Client: My target is a DRTGG domain-containing protein from Candidatus Aerophobetes: MNLAKIKEILKADLIVGSSLEREIKMICACDLMSDVLSCVQTRFSSLLLTNLIHPQTVRTAEIAEIPAICFMRGKEPQDLTMDLAKKNDIVLLSTSFSLYEASGRLYEEGLPGCSEYREAK

The starting design is an 82-residue minibinder: SKEREARANRMFLLLLTLIKQRFERAGQQAIAADLRAVIEGFRGVKQGMRRVRAVVKKHEGQISPKQRNLFDDSKEISEEMQ

Structure prediction before any mutation:
């Protein structure tokens, strides 16, 4: 599923980035950076759903090769965060949904979580 | 606290493991081996960051600006956990 479809499902705003053709294979829904890193130890392209609006979220995503982040409940990241995302070619979205609502909507559309990849192997 | 320190240590090692894997996939086995040694000999975030800085300096001619950013970002994350 690409980011254009995900943006539609989440009724999300595009904050940073231009390529919505990027394919997403799984969802990482985490509010702790150590959990993000543990979740993405797989090799699959993921979308991070999070309330973590600090610049460190984008720095972590860059290291972990996470191509996109969607912030919950209409939260707006700082200019520094947007600049870091632009520099590293990471797409930023924002949705008015809560973490559970966003996760549920994407799960119903068939996007798995990171634990499902581990158990399927 | 000891629990905060333990979380910082775990985060540092997770970040450094991901960075090492990126160098492995890029075929840069010498720097990856040096990073593995830092992970295996880890004794704390401050000591770990000093050793990583030495690895980066040793390999500076083989590290692209984009790869250098990985180390800078890891340092920023690690320092904020202190």
């Amino acid at each position: 599923m690409n980011l254009a479809k995900i943006k539609e499902i989440l009724k999300a705003d595009l904050i940073v980035g231009s390529s919505l053709e990027r394919e997403i294979k799984m969802i990482c829904a985490c509010d702790l950076m150590s959990d993000v890193l543990s979740c993405v130890q797989t090799r699959f392209s993921s979308l991070l759903l999070t309330n973590l609006i600090h610049p460190q979220t984008v720095r972590t995503a860059e290291i972990a090769e996470i191509p996109a982040i969607c912030f919950m409940r209409g939260k707006e990241p700082q200019d520094l965060t947007m600049d870091l995302a632009k520099k590293n070619d990471i797409v930023l979205l924002s949705t008015s949904f809560s973490l559970y609502e966003a996760s549920g909507r994407l799960y119903e559309e068939g996007l798995p979580g990171c634990s499902e990849y581990r158990e399927a192997k | 606290s000891k629990e905060r320190e333990a979380r910082a240590n775990r985060m540092f090692l997770l970040l450094l493991t991901l960075i090492k894997q990126r160098f492995e996939r890029a075929g840069q086995q010498a720097i990856a081996a040096d990073l593995r040694a830092v992970i295996e000999g880890f004794r704390g975030v401050k000591q770990g960051m000093r050793r990583v800085r030495a690895v980066v300096k040793k390999h500076e001619g083989q590290i692209s600006p984009k790869q250098r950013n990985l180390f800078d970002d890891s340092k920023e994350i690690s320092e904020e956990m202190q």

Where do they meet?

Consultant: The structures and outcomes here are all computed predictions, with nothing measured. The binder lays helices 1 and 4 across a mostly helical site. The target's Met33, Leu37 and Ile63 form a hydrophobic patch, bordered by the polar Ser34, Gln56 and Thr60 and the charged Arg59, Glu62 and Glu65.

Client: Is predicted binding lower or higher after L70M, in helix 4?

Consultant: Neither; essentially the same. The binder's Leu70 rests against the target's Ile63. Methionine only grazes Ile63 and Glu62, but the binder's Ile19 now reaches Ile63, which may compensate. The starting design stays.

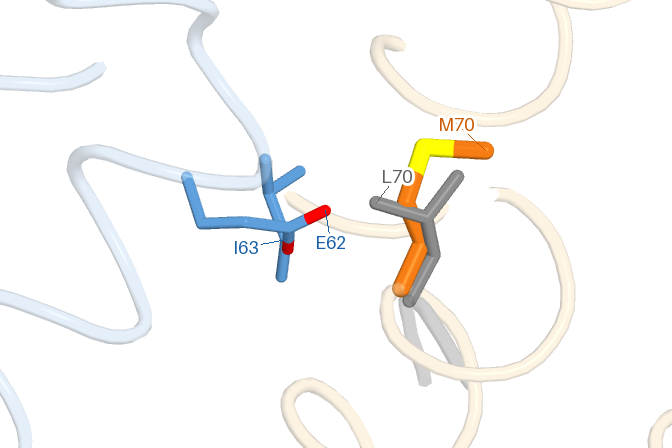
L70M beside the target's Glu62 and Ile63, with the old side chain gray, the new one orange and target residues blue. In every panel, a dashed line is a polar contact in that particular model; the text goes by what most predictions agree on, which may be fewer bonds.

Client: Pick the word for the E76Y mutant's predicted binding: stronger or weaker?

Consultant: Weaker. Glutamate and tyrosine both lie against the target's Arg59 from this helix 4 position, but the binder's neighboring Ile77 loses contact with Arg59 and Thr60. The bulky ring may disturb the packing next door.

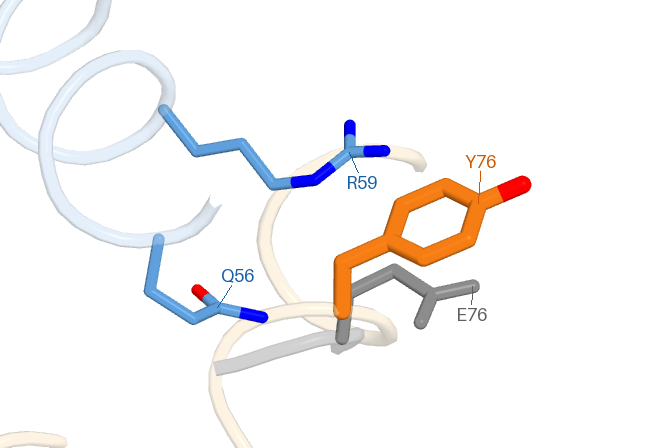
E76Y with the target's Gln56 and Arg59.

Client: If the starting design acquires M11F/I77Q, which way would modelled binding move?

Consultant: Far downward, most likely. The binder's Met11, in helix 1, sits against the target's Met33, Ser34 and Leu37, while Ile77, in helix 4, covers Gln56, Arg59 and Thr60. The mutant cannot be placed reliably. A rigid ring at 11 or a polar amide at 77 could spoil the fit, but their effects are not separated.

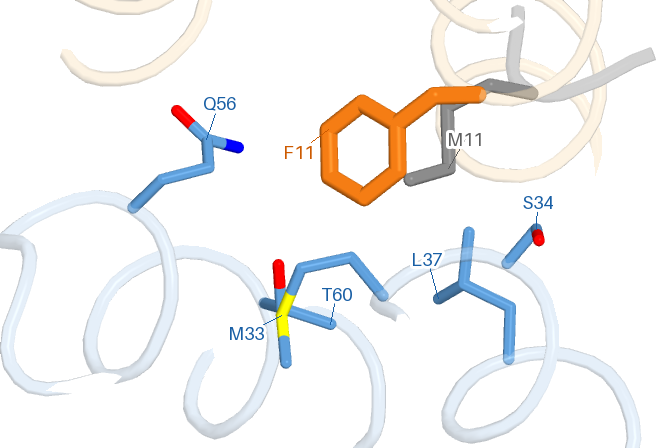
M11F with the target's Met33, Ser34, Leu37, Gln56 and Thr60.

Client: Is R22E/I77M predicted to retain, exceed or fall short of the starting design's binding?

Consultant: It falls far short. The binder's Arg22, in helix 1, hydrogen-bonds to the backbone of the target's Glu62 and Ile63 and leans on Glu65. Glutamate cannot donate those bonds and brings negative charge to an acidic edge. That is a plausible cause, but no dependable arrangement emerges, and replacing Ile77 may also matter.

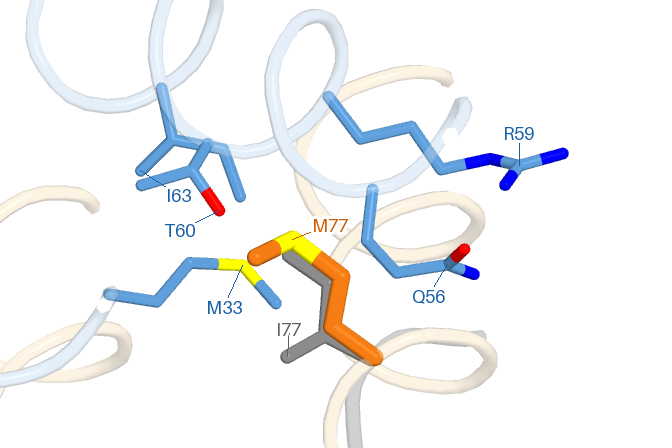
I77M, laid onto the earlier design's pose, with the target's Gln56, Arg59 and Thr60.

Client: Does I77N alone leave predicted binding lower or higher?

Consultant: Lower. Asparagine still touches the target's Gln56 and Arg59 and trades packing against Thr60 for a hydrogen bond. The binder's Glu80 leaves Gln56 for a salt bridge with Arg59. These polar contacts apparently do not repay the loss of isoleucine's hydrophobic surface.

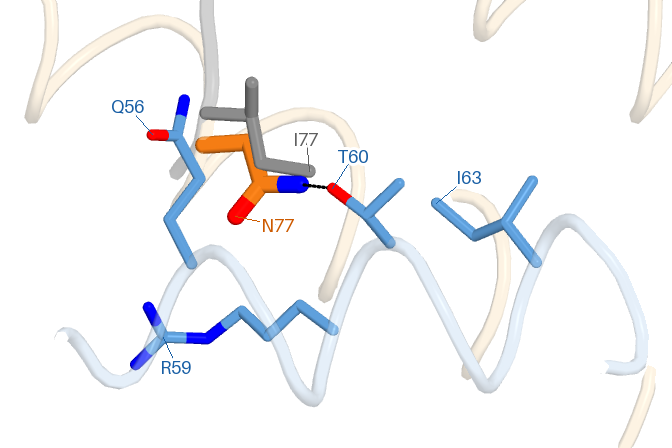
I77N among the target's Gln56, Arg59, Thr60 and Ile63.

Client: Stronger or weaker: what is the prediction for R22F?

Consultant: Much weaker, with no trustworthy placement on the target. A phenylalanine side chain cannot reproduce arginine's hydrogen bonds to the backbone of the target's Glu62 and Ile63, which suggests this position needs a donor.

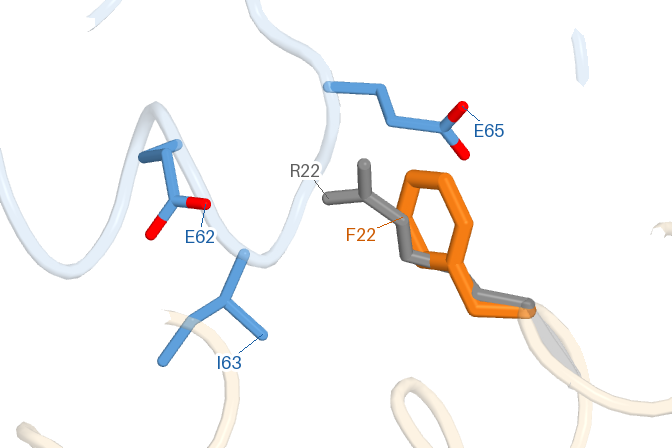
R22F, laid onto the earlier design's pose, with the target's Glu62, Ile63 and Glu65.

Client: Suppose helix 4 acquires D73A. Which direction would computed binding take?

Consultant: Upward, most likely. The binder's Asp73 forms a salt bridge with the target's Arg59, but also sits near the negative Glu62. Alanine keeps the packing against Arg59 and Ile63, and relief from repulsion probably outweighs the lost bridge. The binder's Arg22 also gains a salt bridge to Glu65, and its Leu70 meets Glu62. D73A is carried forward in the best design so far.

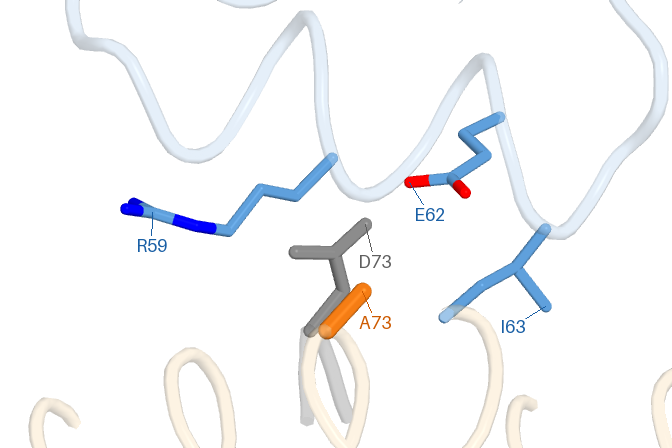
D73A with the target's Arg59, Glu62 and Ile63.

Client: Does R25S retain, exceed or fall short of that design's predicted binding?

Consultant: It falls far short. The binder's Arg25, in helix 1, makes a salt bridge with the target's Glu65. Serine instead hydrogen-bonds to the target's Arg43, seemingly a poor substitute for the charge pair.

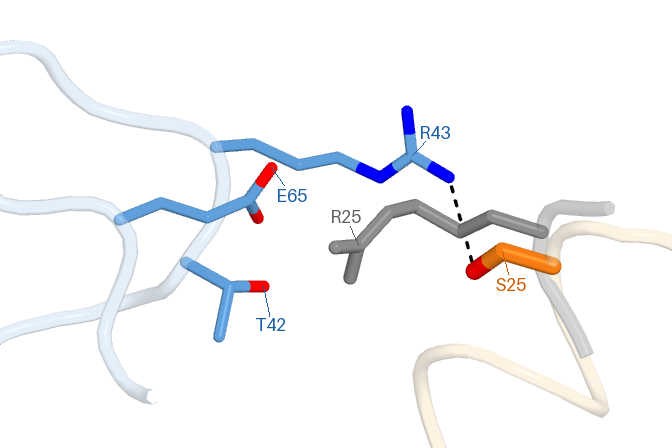
R25S near the target's Thr42, Arg43 and Glu65.

Client: Is modelled binding lower or higher after L15F?

Consultant: Much lower. The binder's Leu15, in helix 1, nestles against the target's Leu37 and Ile63. Phenylalanine keeps both and extends to Thr60, while the binder's Ile77 loses Thr60 and its Glu76 switches from packing against Arg59 to a salt bridge. The ring may crowd helix 4.

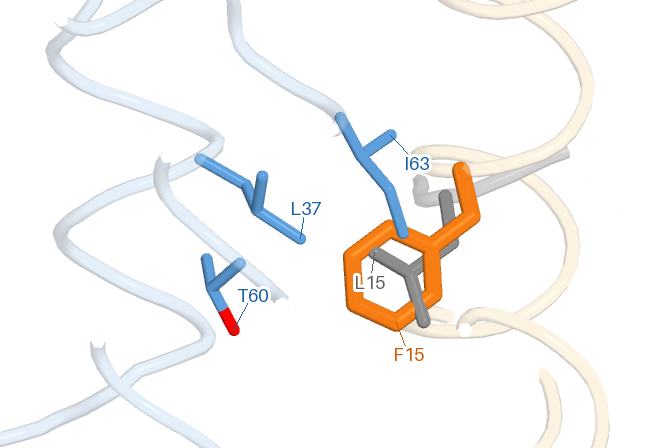
L15F against the target's Leu37, Thr60 and Ile63.

Client: Which word fits the R25M mutant's expected binding, stronger or weaker?

Consultant: Weaker, by a wide margin. Methionine gives up the salt bridge to the target's Glu65 and finds no lasting partner. Since both a short polar and a long nonpolar replacement fare badly, arginine's charge is probably what counts.

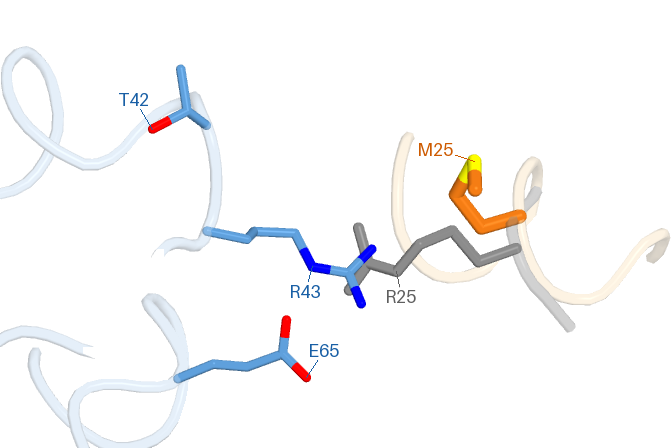
R25M near the target's Thr42, Arg43 and Glu65.

Client: If the best design so far acquires L18S, where would predicted binding go?

Consultant: Probably nowhere; it stays flat. The binder's Leu18, in helix 1, contacts the target's Ile63 and Ala64, whereas serine only brushes Leu37 and Ile63. A new hydrogen bond from the binder's Arg10 to the target's Ser34 may offset the loss, or leucine may contribute little. The mutation is not kept.

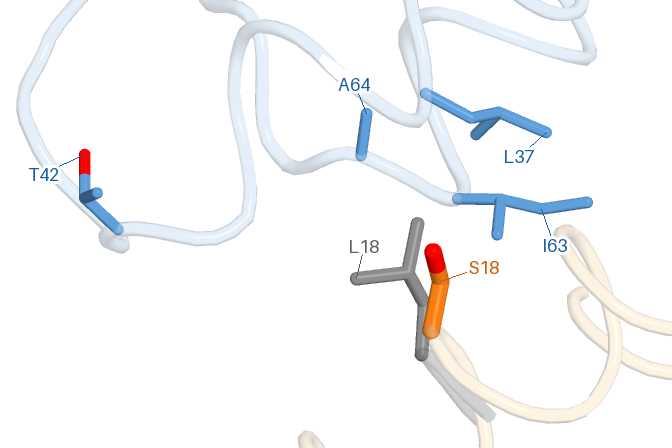
L18S with the target's Leu37, Thr42, Ile63 and Ala64.

Client: Should M11Y/L15F retain, exceed or fall short of the best design so far?

Consultant: It is predicted to fall far short, with no credible docking. Aromatic rings replace both Met11 and Leu15, binder residues that share the target's Leu37. L15F is already very costly alone, so this says little about tyrosine at 11.

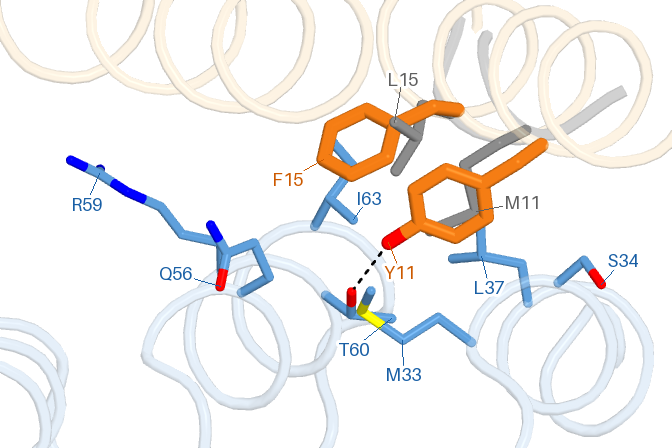
M11Y/L15F with target residues including Met33, Leu37, Thr60 and Ile63.

Client: After E76D, is computed binding lower or higher?

Consultant: Lower. The binder's Glu76 lies along the target's Arg59 and, in this design, makes a backbone hydrogen bond to Gln56. The shorter aspartate exchanges both for a salt bridge with Arg59, which appears to be worth less here.

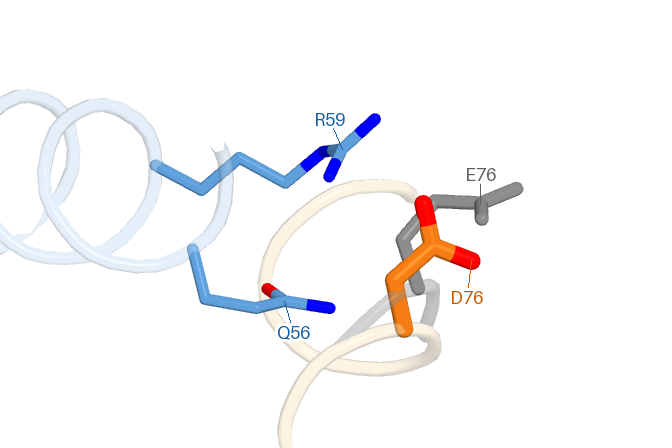
E76D with the target's Gln56 and Arg59.

Client: Is the L15Y/I77M mutant's predicted binding stronger or weaker?

Consultant: Much weaker. Tyrosine keeps leucine's contacts with the target's Leu37 and Ile63 and adds packing and a hydrogen bond at Thr60. Methionine at 77 keeps Arg59 but swaps Thr60 for Gln56. The resemblance to L15F suggests crowding by a ring at 15, though neither mutation is isolated.

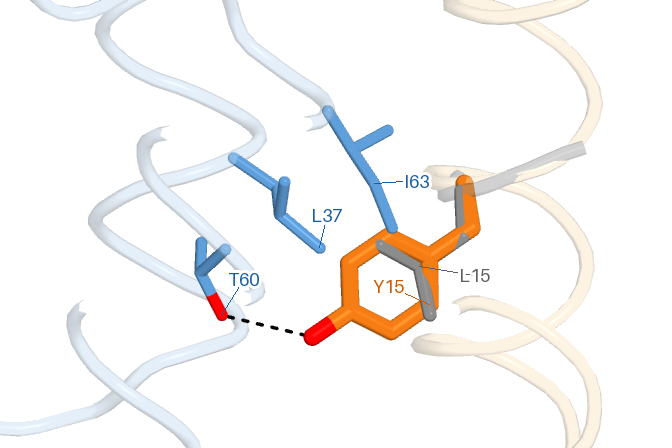
L15Y against the target's Leu37, Thr60 and Ile63.

Client: With R7E/E76A added, which way would modelled binding move?

Consultant: Upward, most likely. The binder's Arg7, in helix 1, has no stable partner, whereas glutamate touches the target's Leu32 and hydrogen-bonds to Ser34. Alanine at 76 preserves the backbone bond to Gln56 and the packing against Arg59, so those contacts need no carboxylate. Either mutation could supply the gain, and both are carried forward.

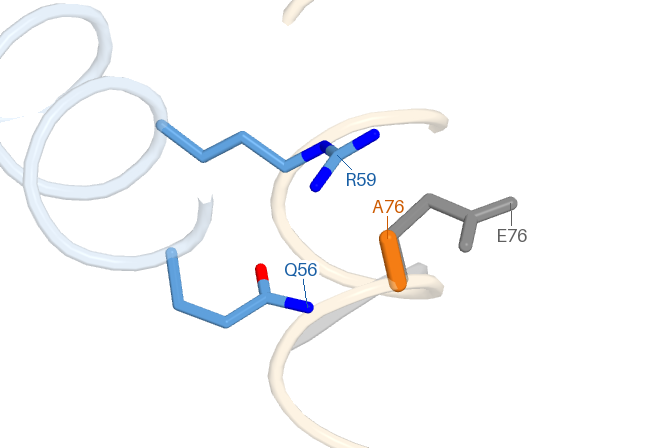
E76A with the target's Gln56 and Arg59.

Client: Does R22Q retain, exceed or fall short of this new design's predicted binding?

Consultant: It retains it. Arginine bonds to the backbone of the target's Glu62 and forms a salt bridge with Glu65. Glutamine bonds to the backbone of Ile63 and still rests on Glu65. A donor long enough to reach the backbone seems more important than charge here. Arg22 stays.

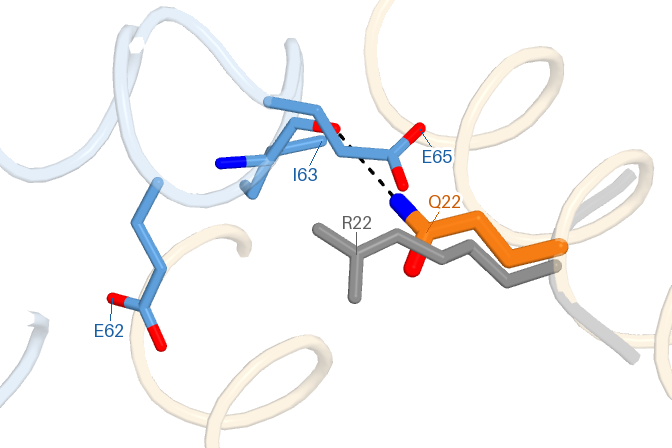
R22Q beside the target's Glu62, Ile63 and Glu65.

Client: Is expected binding lower or higher with A76L?

Consultant: Much lower. Leucine loses alanine's contacts with the target's Gln56 and Arg59 and only skims Ile63. The whole binder shifts: its Lys75 takes over those contacts, its Leu70 leaves Glu62 and Ile63, and its Arg22 loses the salt bridge. Leucine may be too bulky for the original arrangement.

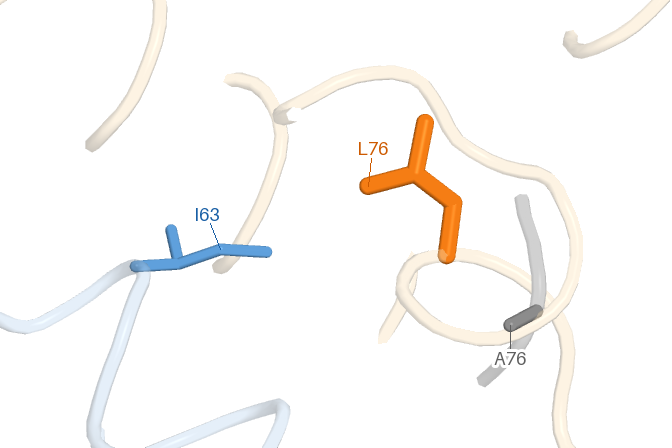
A76L, with the old binder laid onto the new pose, near the target's Ile63.

Client: Pick the word for the L18H mutant's modelled binding: stronger or weaker?

Consultant: Stronger. Leucine touches the target's Ile63 and Ala64; histidine sits against Leu37 and Ala64 and hydrogen-bonds to the Leu37 backbone. The binder's Arg10 also gains a salt bridge with the target's Asp35 and a hydrogen bond to Ser38. Histidine may help by combining packing with a polar bond, which neither leucine nor serine does here. L18H is carried forward.

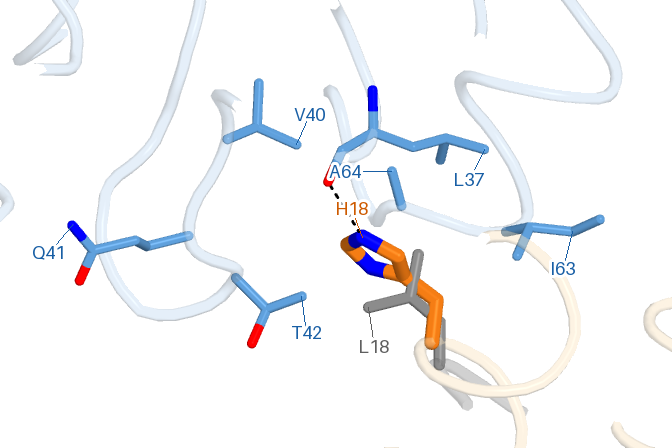
L18H among target residues including Leu37, Ile63 and Ala64.

Client: If that design acquires E7H/R22T, where would predicted binding head?

Consultant: Far downward, most likely. Histidine at 7 loses the hydrogen bond to the target's Ser34, making only glancing contact there and at Leu32. Threonine at 22 loses the backbone bonds to Glu62 and Ile63 and scarcely reaches Glu65. It is probably too short, but both mutations may contribute.

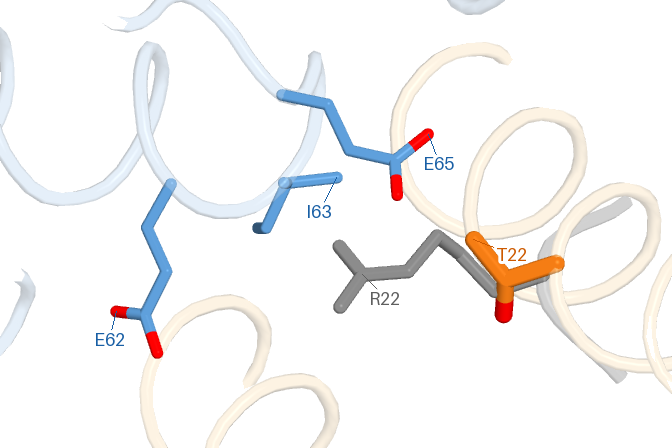
R22T beside the target's Glu62, Ile63 and Glu65.

Client: Which design ranks best overall?

Consultant: The R7E/L18H/D73A/E76A mutant, which has a confidently modelled interface and is predicted to bind far better than the start: SKEREAEANRMFLLLLTHIKQRFERAGQQAIAADLRAVIEGFRGVKQGMRRVRAVVKKHEGQISPKQRNLFDASKAISEEMQ

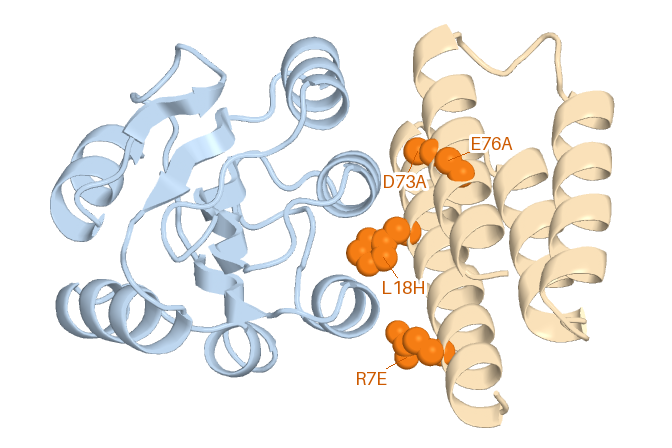
The final complex, with the target pale blue, the binder pale orange and side chains that differ from the start as orange spheres.

Client: What does this target want from a binder?

Consultant: The predictions favor a hydrophobic center, with the binder's Met11, Leu14, Leu15 and Ile19 covering the target's Met33, Leu37 and Ile63. They disfavor aromatic rings at 15. Rings at 11 also fare badly, though they appear only alongside other mutations.

Around that center, they favor polar side chains on helix 1: histidine at 18 to reach the target's Leu37 backbone, a long donor such as arginine or glutamine at 22 for the backbone around Glu62 and Ile63, and arginine at 25 to pair with Glu65. The binder's Glu7 and Arg10 add hydrogen bonds at the target's Ser34.

On helix 4, they favor alanine at 73 and 76 against the target's Arg59, isoleucine at 77, and leucine or methionine at 70. They argue against an acid at 73 near the target's Glu62, bulky residues or aspartate at 76, and a polar amide at 77.